Side-chain requirements of a minibinder against a pentatricopeptide repeat protein

The target was a pentatricopeptide repeat-containing protein from rosids, possibly a single domain of it, with the sequence: MGRSCKKIMDAYKVFDEMGERSVVSWNAVITACVESCWLGDAIGYFVKMMDFGFELDETTMVVVLSACIKLGNLSLGKWIHSQMIERGMVLNYQLGTTLVDMYMKCGAVGYARLVFNTMKERNVWTWSAMILGLAQHGYATEALKLFSMIMKRFSICPNYVTFLGVLCACSHAAMVDDGY

The site considered here lay toward the C-terminal end of the target, between A140 and D178. Its helices carried aromatic and aliphatic residues, including L144, F147, M151, Y160, F163, L167 and C170, while its loops contributed F154, P158 and the acidic pair D177 and D178.

The starting design was a minibinder of 63 residues: SEDAPLPGETEEERKRRVRHNRIPGPVYPVAKAVLKARAEGKSRAERMALVAQLMALIKEYGQ

Co-folded model of the target and the binder:
């Protein structure tokens, strides 16, 4: 319960009583719900936002996909992805990387590969999400192949998360026995 | 020096190139060595020693 729970409930009461709302205010309340791990409420506000006819933007989708990650709810993630497609939203670096991360963390490696392969351009965060996700699912050889590919590209500089993915792949491989 | 600016290169582009050129050279070979040690049936202790080497290499790489 604590002070932060009561403080957050007071903020939601203020939002619900506002006479005028905007995409910015909807994104703010959804974000607050996700940050407080009130994931059902976050999705509820997202659905209300759509029911009121507000246009969904990149921030909206990133926040609700992060809620899907925390829930581990693949079906919800697929539904949100379909909403992005239906609305003709451009799959830029941030949205594409968020989708890859969501599918990986929900256990749908095949869907993550599909998103990654259909993205027009990828940045270091996109590659890191793929490498770390593959490593966490036990695909160490594939993760290292992707790492070797980014080593050849001047425009992509590995970051700390890239190296965490490499370390994760190797640690998993080192700890798991193939038998005798 | 290969760290010097190239013609038409922005400072941000130069910083990215210099950081890329400073990626610890052994990171990929040591990572491959972990997979090889597992395939060859090396002990868990031997494989984890290679992981420790990899970790040390990565810790020295700047953000």
């Amino acid at each position: 319960m604590g002070r932060s729970c009561k403080k957050i409930m007071d903020a939601y009461k203020v939002f619900d009583e506002m006479g005028e709302r905007s995409v910015v205010s909807w994104n703010a309340v959804i974000t607050a719900c996700v940050e407080s791990c009130w994931l059902g409420d976050a999705i509820g506000y997202f659905v209300k936002m759509m029911d009121f006819g507000f246009e969904l933007d990149e921030t909206t989708m990133v926040v609700v996909l992060s809620a899907c990650i925390k829930l581990g709810n693949l079906s919800l993630g697929k539904w949100i992805h379909s909403q992005m497609i239906e609305r003709g939203m451009v799959l830029n670096y941030q949205l594409g990387t968020t989708l890859v991360d969501m599918y990986m963390k929900c256990g749908a490696v095949g869907y993550a590969r599909l998103v990654f392969n259909t993205m027009k351009e990828r940045n270091v965060w996109t590659w890191s999400a793929m490498i770390l996700g593959l490593a966490q699912h036990g695909y160490a050889t594939e993760a290292l192949k992707l790492f070797s590919m980014i080593m050849k590209r001047f425009s992509i500089c590995p970051n700390y998360v890239t190296f965490l993915g490499v370390l994760c792949a190797c640690s998993h491989a080192a700890m798991v026995d193939d038998g005798y | 020096s290969e760290d010097a600016p190239l013609p038409g290169e922005t400072e941000e582009e130069r910083k990215r190139r210099v950081r890329h050129n400073r990626i610890p050279g052994p990171v990929y070979p040591v990572a491959k060595a972990v997979l090889k040690a597992r395939a060859e049936g090396k002990s868990r202790a031997e494989r984890m020693a290679l992981v420790a080497q990899l970790m040390a290499l990565i810790k020295e790489y700047g953000q």

All structures and effects on binding were predictions, obtained by evaluating computer-modelled interfaces, and none was measured. Each trial introduced one mutation into the parent sequence, meaning the best design up to that point. The starting design could not be placed on the target with confidence.

1. The binder with R38H, in its second helix, was predicted to underperform the parent sequence. The mutation exchanged a long, positively charged side chain for a shorter, largely neutral ring. Neither design had a reliable position on the target, so the loss could not be traced to a contact, and R38 was retained.

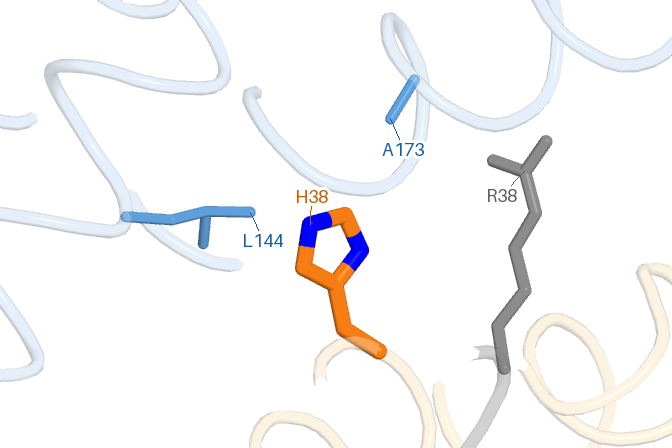
R38H in superposed models, with the old side chain in gray, the new one in orange and target residues L144 and A173 in blue. Throughout, dashed lines are the polar contacts of just the one model drawn; the description keeps to bonds found in a majority of the models.

2. The conservative mutation V34L, also in the second helix, weakened predicted binding to the target. Leucine preserved the hydrophobic character of the position while adding length and moving the branch point outward. The modelled complex was uncertain both before and after, leaving the cause unresolved, and V34 was kept.

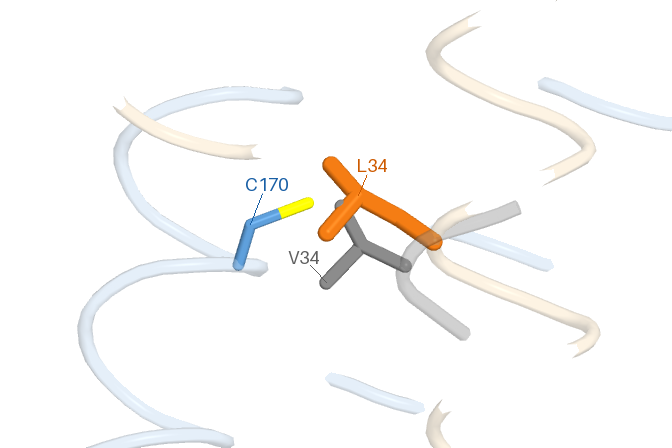
V34L in superposed models, with target residue C170.

3. The predicted affinity conferred by R44K, in the third helix, trailed that of the parent sequence. Lysine kept the positive charge but offered fewer hydrogen-bond donors than the guanidinium group of arginine. Without a dependable arrangement of the two chains, it was not possible to say whether this difference mattered. The mutation was discarded.

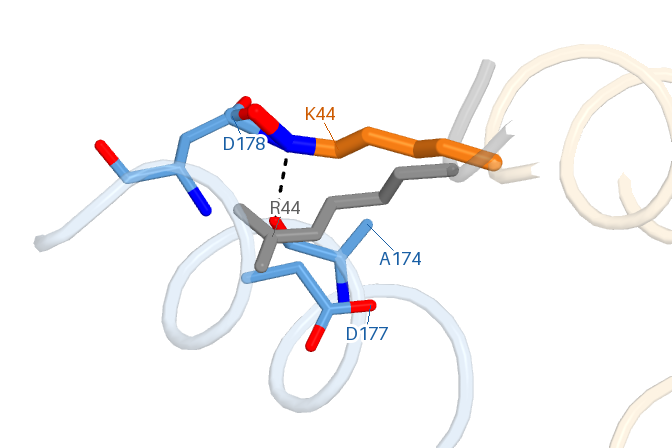
R44K in superposed models, with target residues A174, D177 and D178.

4. Modelled binding after R16F, in the first helix, was worse than that of the parent sequence. An aromatic ring replaced a flexible, charged side chain, but the binder still had no well-defined placement, and no contact could account for the result. The starting design remained the parent sequence.

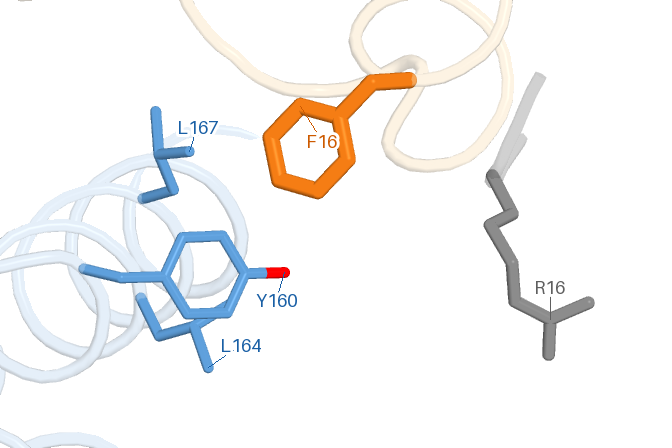
R16F in superposed models, with target residues Y160, L164 and L167.

5. With P29A, in the second helix, the binder was predicted to hold the target more firmly. The complex could now be modelled with confidence, although binder A29 itself made no consistent contact with the target. Proline lacks the amide hydrogen used in helical hydrogen bonding, whereas alanine favors a helix, so the mutation may have acted indirectly by steadying the helix that presented neighboring side chains. P29A was carried forward.

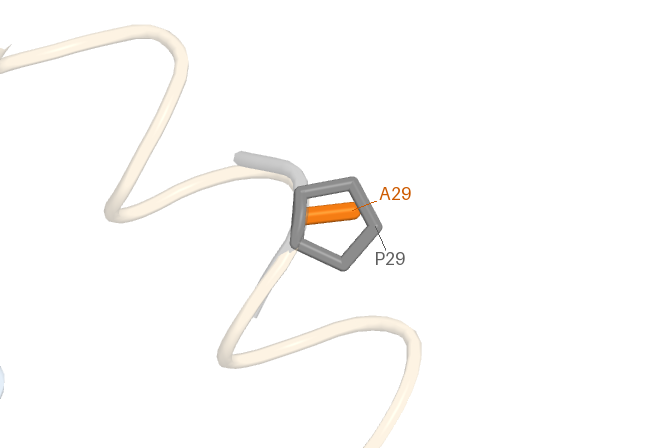
P29A, with no target residue near enough to be drawn.

6. The binder with G62F, at the end of the third helix, was predicted to outbind the parent sequence. Glycine had made no persistent contact, whereas the phenyl ring lay against target N159, Y160 and F163. Elsewhere, binder L35 lost its contact with target A140, and binder R44 and R47 lost their salt bridges to target D177. The new aromatic packing apparently outweighed these losses, and G62F joined the parent sequence.

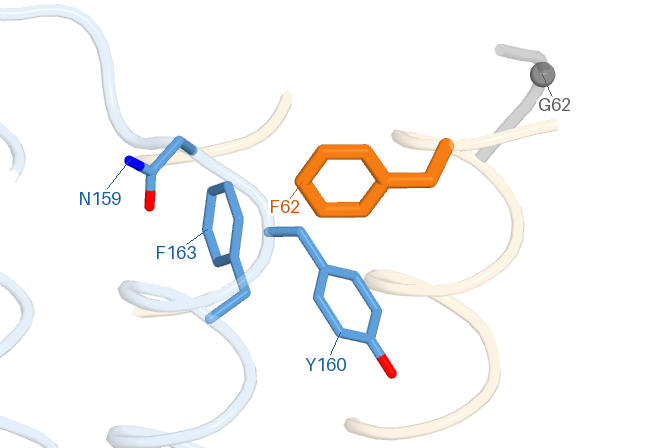
G62F in superposed models, with target residues N159, Y160 and F163.

7. The aliphatic-to-aromatic mutation L35Y, in the second helix, greatly weakened predicted binding. Binder L35 had rested against target L144, and with tyrosine in its place the binder could no longer be positioned reliably. A larger, rigid side chain with a polar tip may have fitted poorly where two leucines had met. L35 was retained.

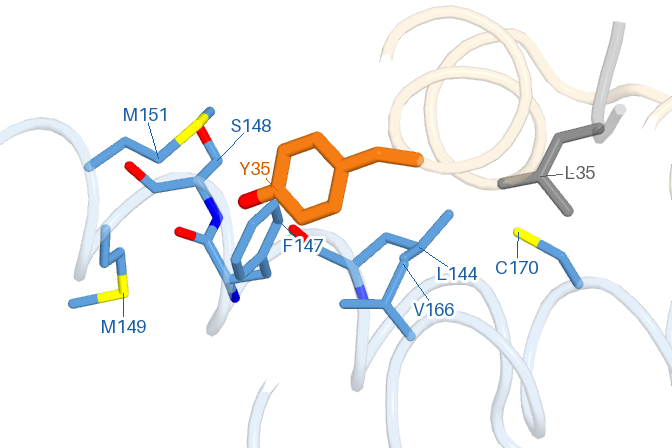
L35Y in superposed models, with target residues including L144, F147, S148 and M151.

8. The computed affinity conferred by M48V, in the third helix, fell far below that of the parent sequence. Binder M48 had only grazed target A174 and M175, yet the variant had no trustworthy binding geometry. Such light contact did not explain so large a loss, although the shorter reach and lower helix propensity of valine could have contributed. M48 was kept.

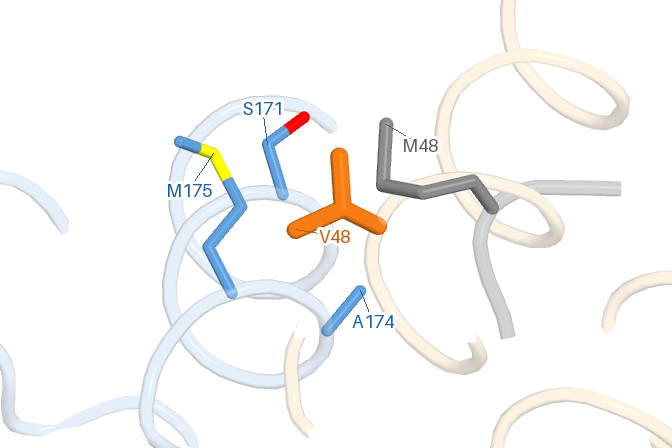
M48V in superposed models, with target residues S171, A174 and M175.

9. Predicted binding after A31V, in the second helix, was roughly on par with that of the parent sequence. Alanine had contacted target L144, and valine reached F147 and C170 as well. Binder R44 and R47 also regained their salt bridges to target D177, and binder M48 settled against target M175. These additions brought no clear advantage, showing that a design with more contacts was not necessarily a better one. The mutation was not adopted.

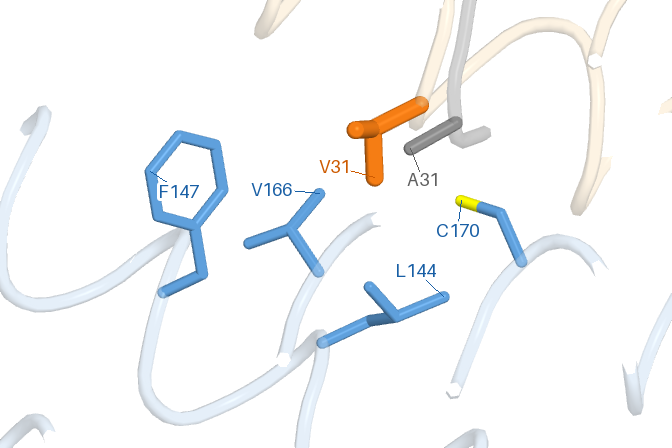
A31V with target residues L144, F147, V166 and C170.

10. With F62W, at the end of the third helix, the binder was expected to hold the target far less firmly. Phenylalanine had fitted against target N159, Y160 and F163, whereas the tryptophan variant could not be docked with any certainty. Since phenylalanine had also surpassed glycine, this surface seemed to reward a ring of limited size, with the indole perhaps too bulky. F62 stayed in the parent sequence.

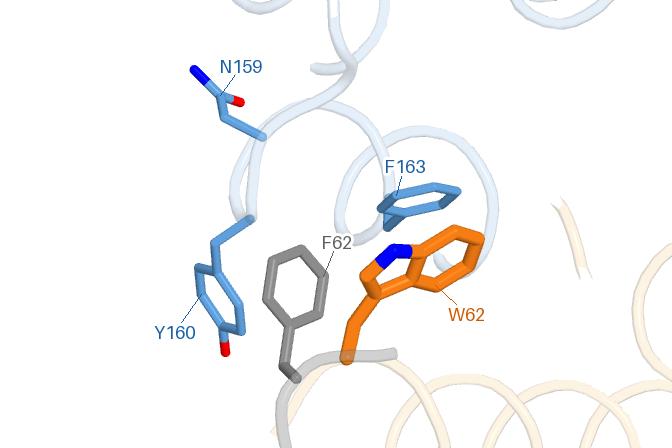
F62W in superposed models, with target residues N159, Y160 and F163.

11. The binder with R47H, in the third helix, was predicted to underperform the parent sequence by a wide margin. Arginine had lain against target A174 and formed a hydrogen bond to its backbone. The variant bound in a different arrangement in the model, with H47 hydrogen-bonded to target D41, outside the site. Histidine was probably too short to preserve the backbone interaction, which may have helped orient the binder. R47 was retained.

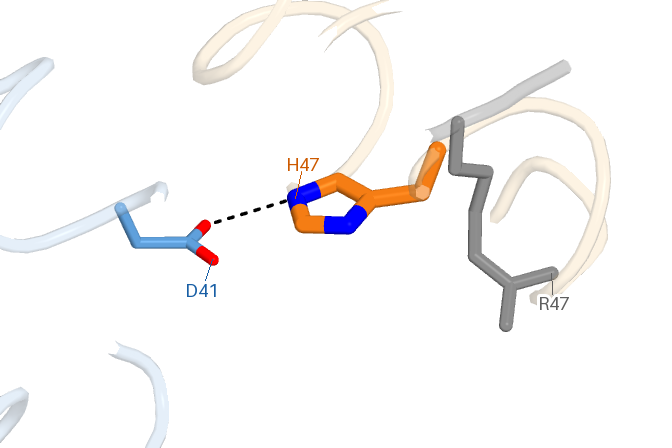
R47H in superposed models, with target residue D41.

12. The removal of a hydroxyl group by Y28F, in the second helix, sharply weakened predicted binding. Binder Y28 had packed against target F147, S148 and M151, and the placement of the variant was uncertain. The result suggested a role for the hydroxyl, but no hydrogen bond from it to the target had been identified, so the contacts did not explain the size of the loss. The mutation was rejected.

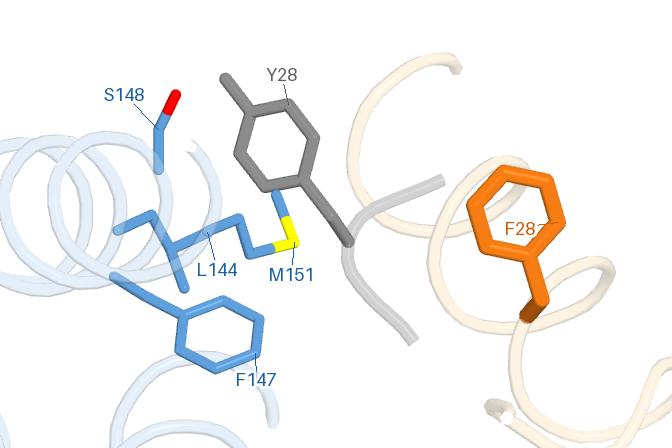
Y28F in superposed models, with target residues L144, F147, S148 and M151.

13. The modelled affinity conferred by Y28W, at the same position, trailed far behind that of the parent sequence. The packing of tyrosine against target F147, S148 and M151 again gave way to a poorly defined complex. With both a smaller and a larger aromatic residue disfavored, the position appeared to need the particular shape and polarity of the phenol ring. Y28 was kept.

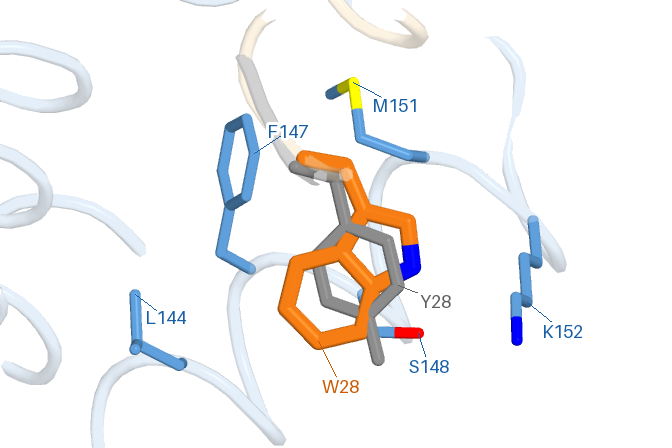
Y28W with target residues L144, F147, S148, M151 and K152.

14. Computed binding after P24M, at the start of the second helix, was better than that of the parent sequence. Proline had touched only target M151, while methionine extended to F147, P158 and F163 as well. In addition, binder R17 came to rest on target F154, and binder H20 packed against target M151 and hydrogen-bonded to its backbone. The flexible, nonpolar side chain probably filled a hydrophobic recess that proline could not reach. P24M was carried forward.

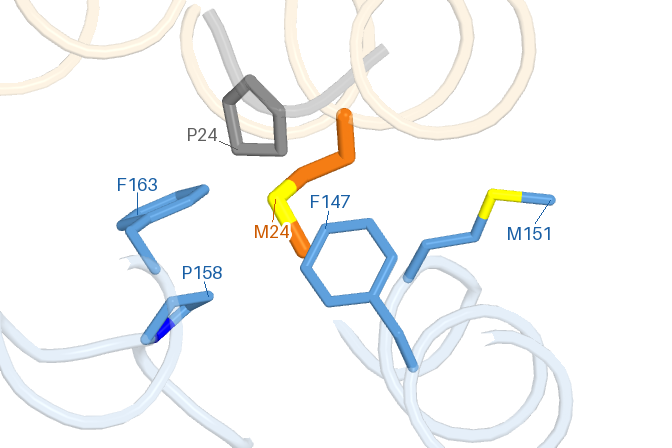
P24M with target residues F147, M151, P158 and F163.

15. With K32N, in the second helix, the binder was predicted to hold the target about as firmly as before. Lysine and asparagine each made only marginal contact with target L144, which suggested that neither length nor charge mattered much at this peripheral position. The parent sequence kept K32.

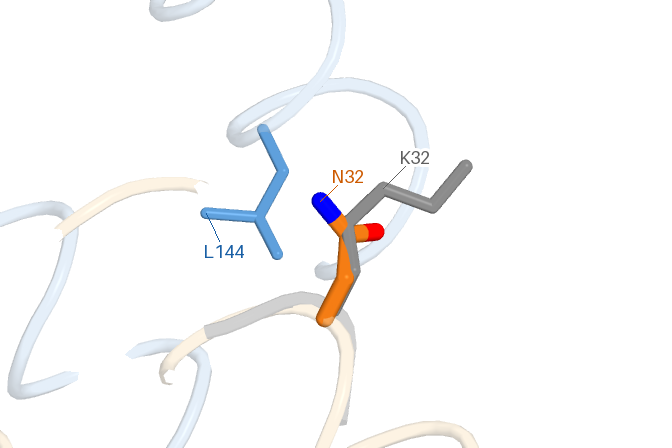
K32N with target residue L144.

16. The binder with I58F, in the third helix, underperformed the parent sequence in predicted binding. Isoleucine had contacted target F163 and L167, and phenylalanine kept both while adding V166. The contacts alone therefore did not account for the decline, although the rigid ring may have fitted this surface less comfortably than the smaller aliphatic side chain. I58 was retained.

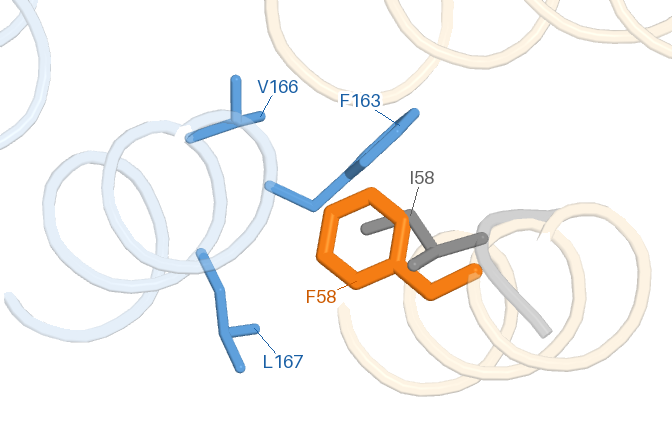
I58F with target residues F163, V166 and L167.

17. The charge-preserving mutation R17K, in the first helix, left predicted binding essentially unchanged. Arginine had lain against target F154, which lysine only brushed, while binder R16 gained a contact with target C157. These small shifts along the target loop may have offset each other, or each may have contributed little. The mutation was not taken forward.

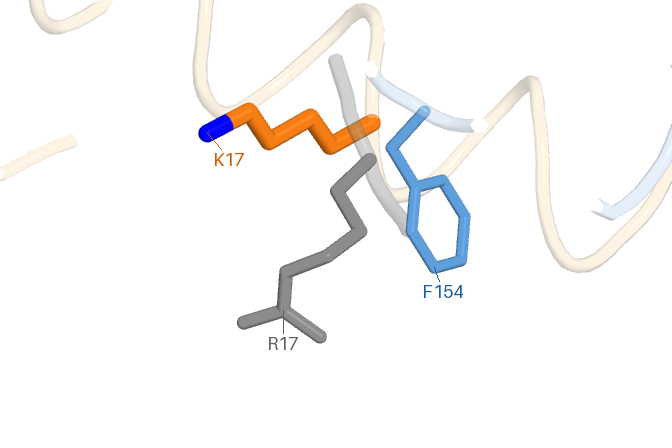
R17K with target residue F154.

18. The predicted affinity conferred by M55K, in the third helix, exceeded that of the parent sequence. Methionine had scarcely reached target L167, whereas lysine packed against it, presumably through its methylene groups, and formed no salt bridge with the target. Binder I23 also gained contact with target F163. Meanwhile, binder H20 lost its packing and hydrogen bond with target M151, and binder R47 lost a hydrogen bond to the backbone of target A173. Closer packing on target F163 and L167 may have more than repaid these losses, and M55K was accepted.

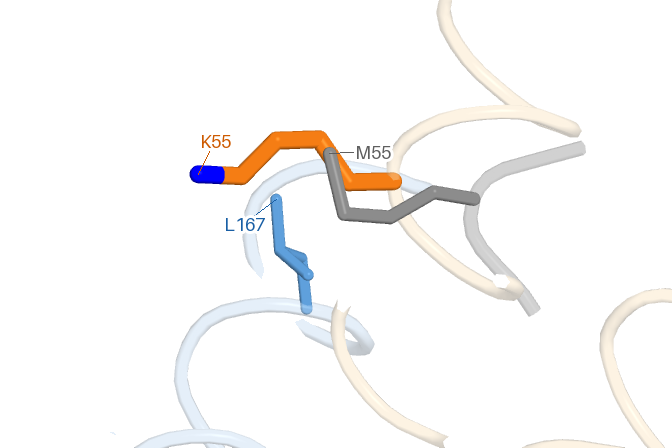
M55K with target residue L167.

The best design overall carried P24M/P29A/M55K/G62F. It had a confidently modelled interface and was predicted to bind far better than the starting design. Its sequence was: SEDAPLPGETEEERKRRVRHNRIMGPVYAVAKAVLKARAEGKSRAERMALVAQLKALIKEYFQ

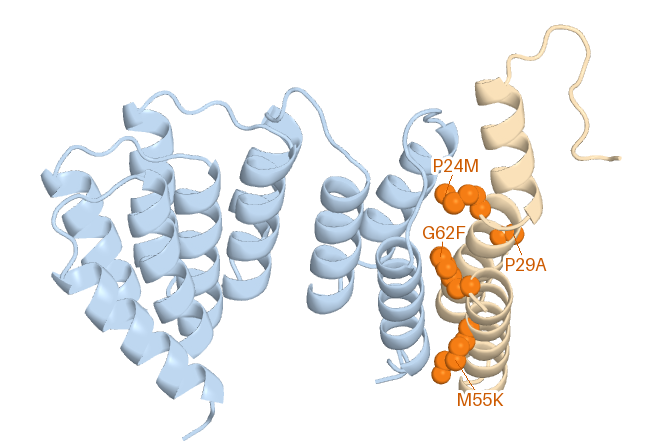
The final complex, with the target in pale blue, the binder in pale orange and the side chains that differ from the start as orange spheres.

Taken together, the predictions favored a binder that covered the hydrophobic face of the target with closely sized side chains from two helices. On the second helix, they favored a long, flexible, nonpolar residue at position 24, where methionine met target F147, I150, M151, P158 and F163, along with tyrosine at 28 and leucine at 35, the latter against target L144. Alanine was preferred to proline at 29, probably for the sake of the helix. On the third helix, they favored phenylalanine at 62 against target Y160 and F163, isoleucine at 58, lysine at 55 along target L167, and methionine at 48 beside target A174 and M175.

At the acidic end of the site, the predictions favored arginine at binder positions 38, 44 and 47. In the final model, each hydrogen-bonded to the target backbone between A173 and V176, with R38 also forming a salt bridge to target D178, and R44 and R47 to target D177. The evidence was firmest for R47, because the other two were varied before the binder had a reliable placement.

The changes to avoid, on these predictions, were shortening those arginines or M48, enlarging binder V34, L35, I58 or F62, exchanging Y28 for phenylalanine or tryptophan, and placing phenylalanine at 16, although the results at 16 and 34 also came from uncertain complexes. Binder positions 17, 31 and 32 tolerated the single alternative tried at each, without a predicted gain.